The target is phosphoribosyl-ATP pyrophosphatase from Gammaproteobacteria.

Target sequence: MPGGRRAAVRQRRRLRPRDGLELQPEGTRRGGGDRVSNEGNGASADFLLELEAVIRSRAEAAPQESYTARLLGEGIQRVAQKFGEESVELALAAAAGDPRAVRAEAADVLYHLLVLLEGAGVSLAEVLEELRSRR

Starting minibinder sequence: MTLLELVKKIEKIFKEAKNAYEAFFKTSELLEEYKEENGLEELLKATKKLVKYYEKVSEKTKDEKIKRKSQKLVPSFNVDEAVIEIEIRRAQ

All structures and binding outcomes here are computed predictions, not laboratory measurements.

## Variant 1

With the binder replacements E55W, N78W and I86M, predicted affinity falls sharply from that of the starting design. W55 spreads across target Q64, S66, Y67 and R70 but cannot keep the glutamate's salt bridge to R70. W78 gives up side-chain hydrogen bonds to target R58 and T68, M86 loses target V54, and the binder shifts. Added bulk apparently fails to compensate for the lost polar pairings.

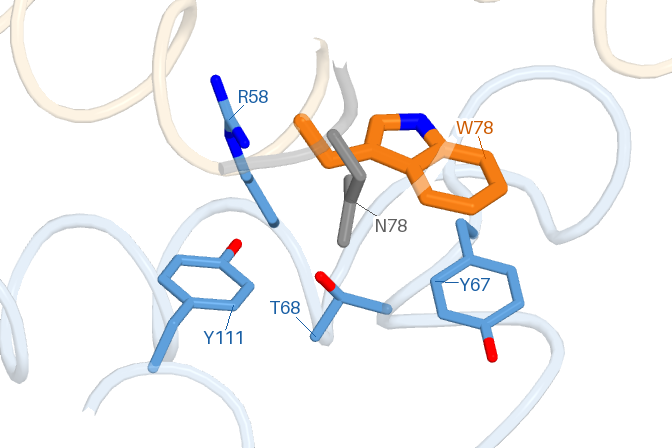
N78W near target R58, Y67, T68 and Y111, with the old side chain gray, the new one orange and target residues blue. These views use one predicted model apiece and draw its polar contacts as dashes; the text follows the consensus of the predictions, so the two can differ.

## Variant 2

Y21L and I86V together are expected to enhance affinity over the starting design. L21 stays against target A101 but loses the hydrogen bond to E105. The smaller V86 retains isoleucine's contacts with target F47, E50, L51 and V54, while binder E85 gains contact with V54. Valine may let this helix sit closer, although neither replacement is tested alone. Both are carried forward into the best design so far.

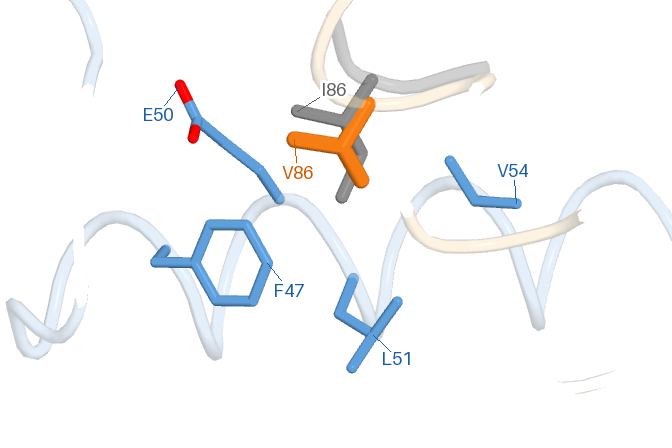
I86V beside target F47, E50, L51 and V54.

## Variant 3

N19D, Y34F and P75A leave predicted affinity essentially unchanged and are not kept. Binder positions 19 and 34 have no lasting target contact, and both proline and alanine at 75 only graze the target. Binder S76 loses its hydrogen bond to target D108, perhaps offset by a new salt bridge from binder K72 to target E86.

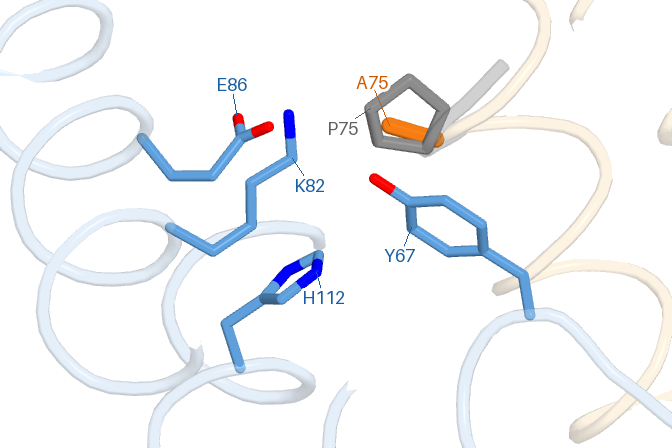
P75A near target Y67, K82, E86 and H112.

## Variant 4

Combining D63N with P75A makes little difference to predicted binding, and the best design so far stands. Binder loop position 63 stays clear of the target, and A75 remains peripheral. The binder shifts and its S76 again releases target D108, suggesting that this hydrogen bond is dispensable.

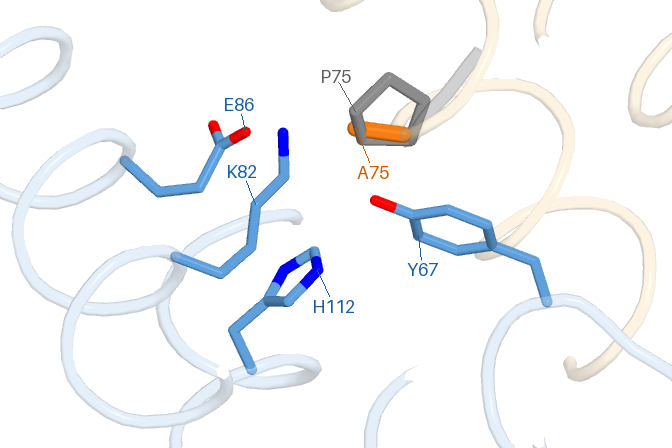
P75A with target Y67, K82, E86 and H112.

## Variant 5

V79W and E87H are predicted to diminish binding greatly. W79 keeps valine's contact with target Y111, reaches A107 and hydrogen-bonds to D108, while position 87 still only brushes target F47. However, binder A82 and V86 lose target Y111 and V54, respectively. The large indole may prop the helix away from the surface.

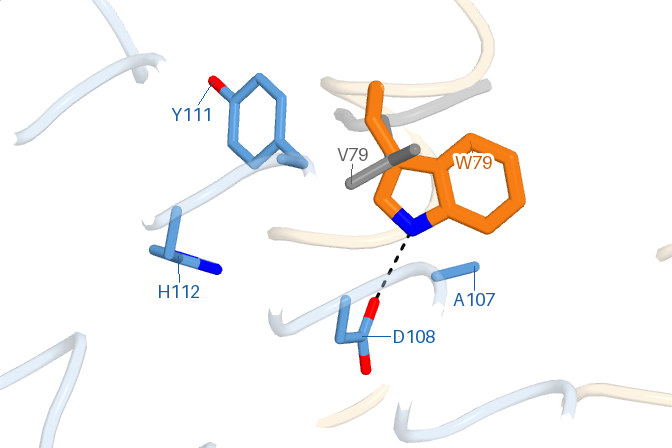
V79W among target A107, D108, Y111 and H112.

## Variant 6

Predicted affinity falls with E81R and R89Q. Binder E81 forms a salt bridge with target R58, whereas R81 brings a like charge to that spot. The shorter Q89 loses the hydrogen bond to target S57 and most of its contact with V54. Either change could account for the decline.

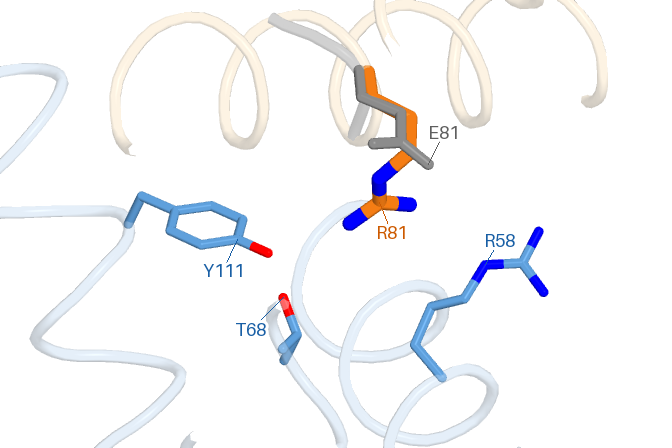
E81R near target R58, T68 and Y111, with the old binder laid onto the new pose.

## Variant 7

N78L and R90K are expected to reduce affinity substantially. L78 still lies against target Y67 but cannot hydrogen-bond to T68. K90 preserves the salt bridge to target E50 but loses arginine's contacts with the loop at G40 and N41, including a backbone hydrogen bond. Binder V86 also loses target V54. Charge alone may not replace arginine's broad hydrogen-bonding group.

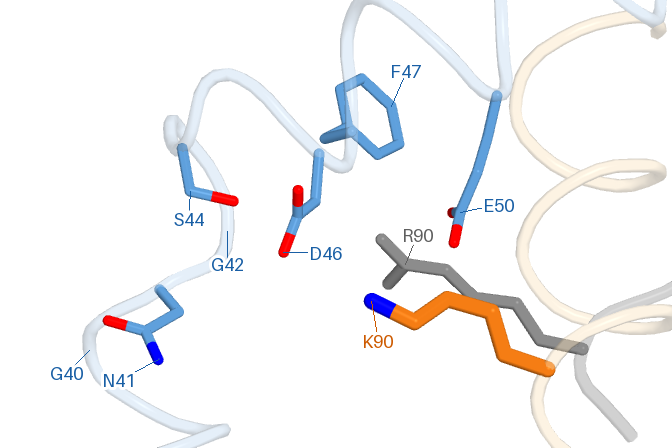
R90K near target G40, N41, G42, F47 and E50.

## Variant 8

With A82V and R89F, predicted affinity falls steeply. V82 adds target V54 and R58 to alanine's contact with Y111, but binder E85 loses V54. F89 makes no lasting contact, forfeiting arginine's hold on target V54 and S57. Crowding at 82 and the lost arginine are both plausible causes.

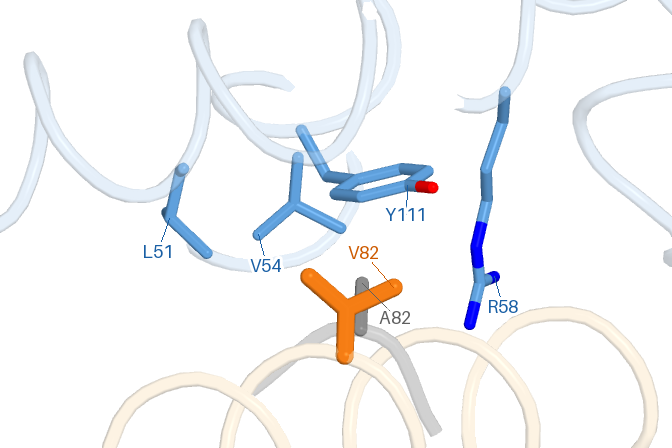
A82V among target L51, V54, R58 and Y111.

## Variant 9

F25W and V86I are predicted to diminish binding. W25 remains against target R100 but leaves A104. I86 touches the same residues as valine, yet the binder shifts: its E85 and R89 lose target V54, and R89 also loses S57. This fits a preference for valine at 86, although the tryptophan may be responsible.

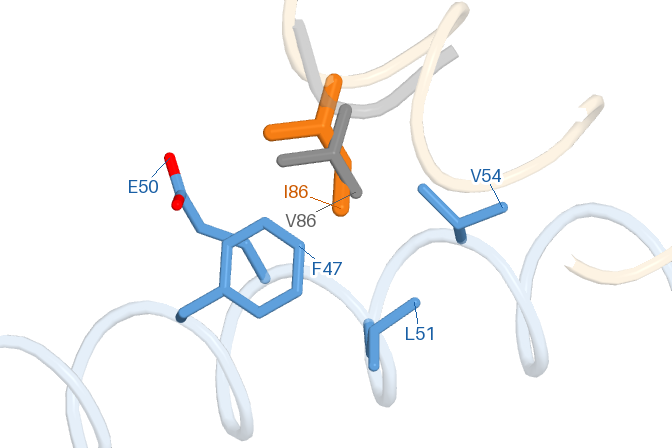
V86I beside target F47, E50, L51 and V54.

## Variant 10

Together, F24M, E85R and R90G cause a large fall in predicted affinity. M24 retains little of phenylalanine's contact with target A104, and R85 places a positive charge beside target R58. Glycine at 90 abandons both the E50 salt bridge and the target loop, and probably destabilizes the binder's helix. The binder also shifts.

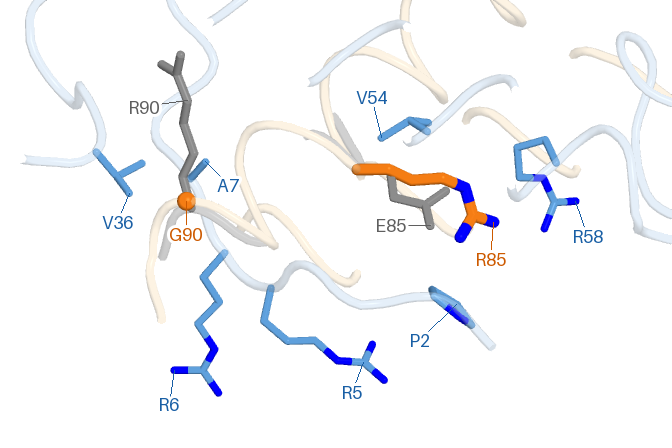
R90G and E85R with target residues including R5, R6, V54 and R58, the old binder laid onto the new pose.

## Variant 11

E55L, V83R and E85Q are expected to reduce affinity. L55 touches target Y67 and R70 without a salt bridge, although binder E59 now pairs with R70. R83 and Q85 keep their predecessors' contacts with target F47 and V54, respectively. The contacts offer no clear explanation, though a charged residue may suit the F47 surface less well than valine.

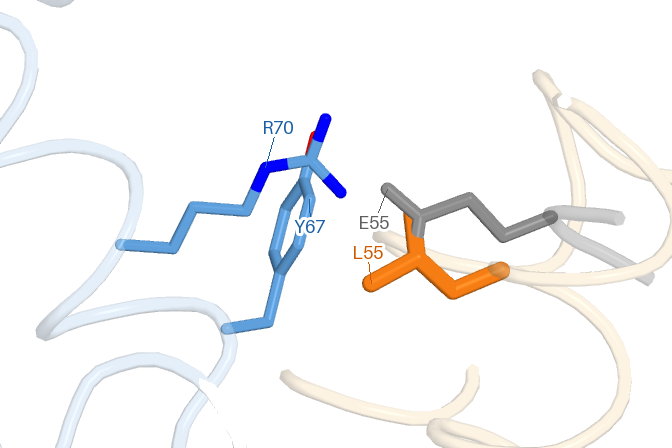
L55 from the E55L replacement beside target Y67 and R70.

## Variant 12

Predicted affinity falls when E85R is paired with R89L. R85 keeps contact with target V54 but again approaches the like-charged R58. L89 hardly reaches V54 and cannot hydrogen-bond to target S57. Repulsion and lost contact probably both contribute.

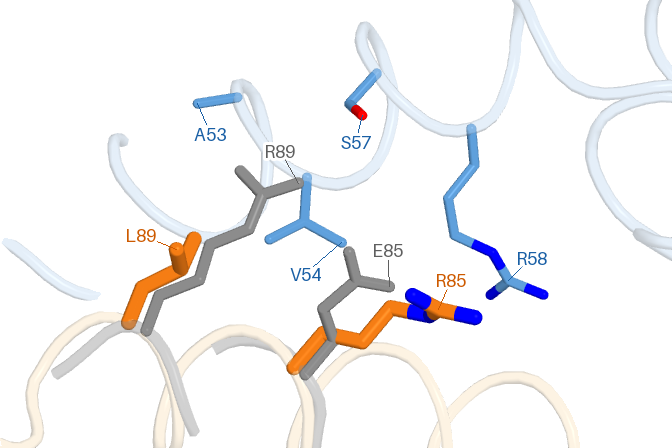
E85R and R89L near target A53, V54, S57 and R58.

## Variant 13

L4K, I10A and E11K have no appreciable effect on predicted binding and are not retained. All lie in the binder's first helix, without lasting target contacts. The binder shifts, and a new salt bridge from its K72 to target E89 may balance contacts lost at target A104 and Y67.

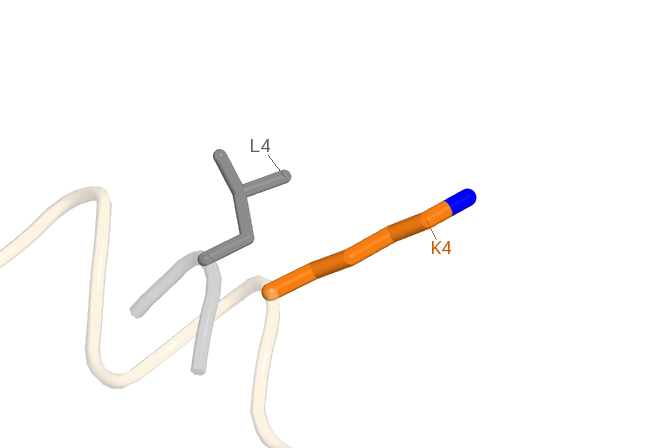
L4K, with no target residue close enough to be drawn.

## Variant 14

A82V and E85Q are predicted to diminish binding severely. V82 again reaches target V54 and R58, and Q85 gains a hydrogen bond to R58. Nearby, however, binder V86 loses target V54 and binder R89 loses S57. As in variant 8, valine at 82 may displace its neighbors from the target helix.

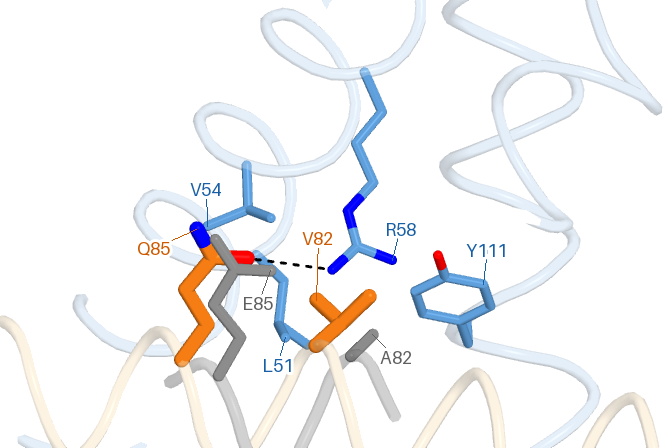
A82V and E85Q near target L51, V54, R58 and Y111.

## Variant 15

With V79A, E81K and E87T, predicted affinity falls drastically. The model finds no reliable binding arrangement, so the new contacts are unknown. Alanine offers less surface to target Y111 than valine, and lysine reverses the charge that pairs with target R58. Both seem likelier causes than the change at 87, which only skims target F47 beforehand.

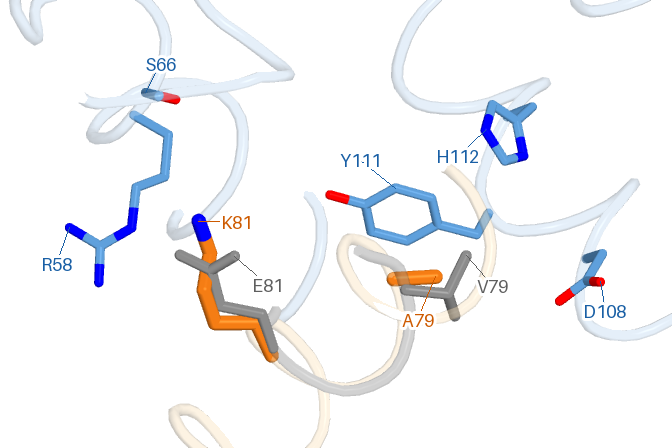
E81K and V79A near target R58, S66, D108, Y111 and H112.

## Variant 16

L21Y, E33K and P75G together are predicted to boost binding. The restored tyrosine keeps target A101 and regains its hydrogen bond to E105. Neither K33 nor G75 makes lasting target contact, but binder E81 now meets target S66 and hydrogen-bonds to the Y67 backbone, while binder V51, E55 and V74 leave Y67. The tyrosine's hydroxyl and a locally more flexible backbone could each help. All three replacements are carried forward.

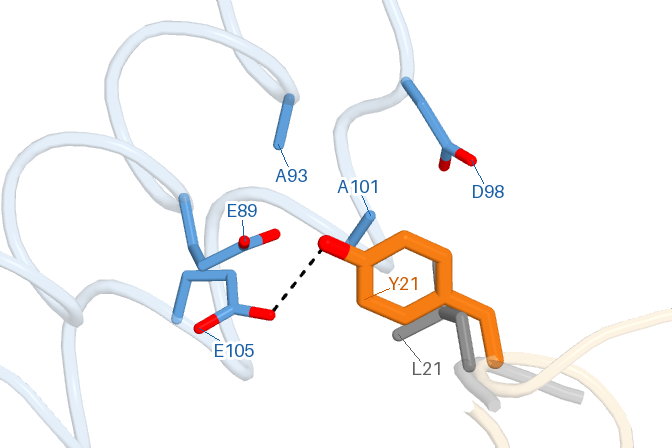
L21Y near target E89, A93, D98, A101 and E105.

## Variant 17

Relative to this new best design so far, F25N, E85S and R90K are expected to reduce affinity considerably. N25 loses target R100, and S85 trades what is now a salt bridge to target R58 for a hydrogen bond. K90 keeps target E50 but loses the N41 backbone. The binder shifts, separating its Y21 from target E105 and its E29 from target R100, which suggests loosening at both ends of the interface.

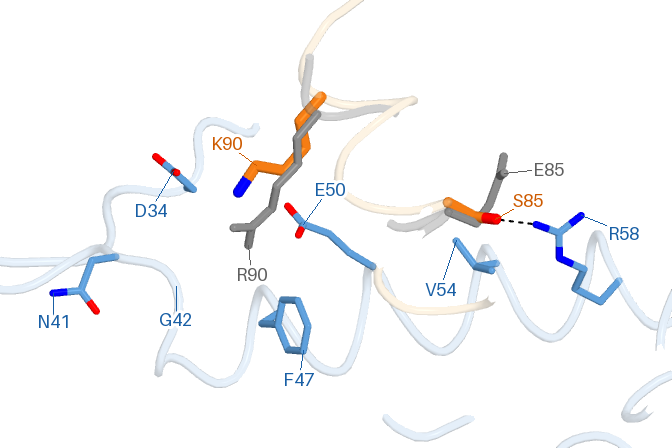
R90K and E85S near target N41, F47, E50, V54 and R58.

## Final design

Variant 16 is the best overall. It differs from the start by E33K, P75G and I86V, and its predicted affinity is much higher, with a confidently modelled interface.

Final sequence: MTLLELVKKIEKIFKEAKNAYEAFFKTSELLEKYKEENGLEELLKATKKLVKYYEKVSEKTKDEKIKRKSQKLVGSFNVDEAVIEVEIRRAQ

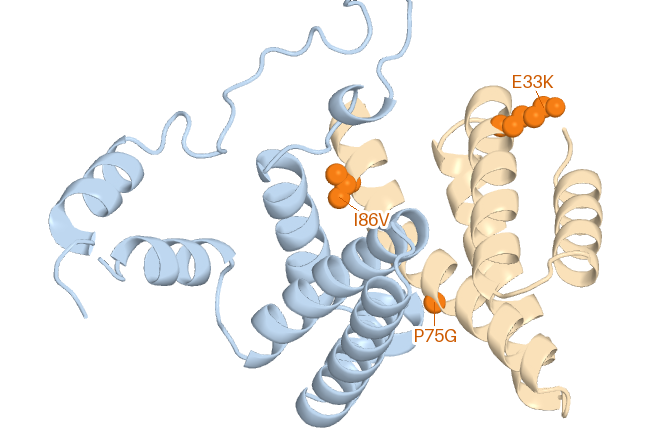
The final complex, with the target pale blue, the binder pale orange and side chains that differ from the start as orange spheres.

## What the predictions favor

Because replacements come in groups, preferences at individual positions remain inferences. The binder's fourth helix carries most of the interface. There, the predictions favor compact nonpolar side chains: V79 and A82 against target Y111, V83 against F47, and V86 against F47, L51 and V54.

Polar partners surround this patch. The favored binder residues are glutamates at 81 and 85 near target R58, asparagine at 78 beside Y67, and arginines at 89 and 90, reaching S57 and the E50 and N41 site, respectively. Binder E55 pairs with target R70, and binder K72 with E105 and D108. On the second helix, aromatic Y21, F24 and F25 cover target A101, A104 and R100, with the tyrosine also bonding to E105.

The predictions disfavor added bulk at binder positions 78, 79 and 82, positive charge beside target R58, and loss of either arginine at 89 or 90, even to lysine at 90. Extra contacts made by a larger side chain are not expected to help when they cost its neighbors their fit.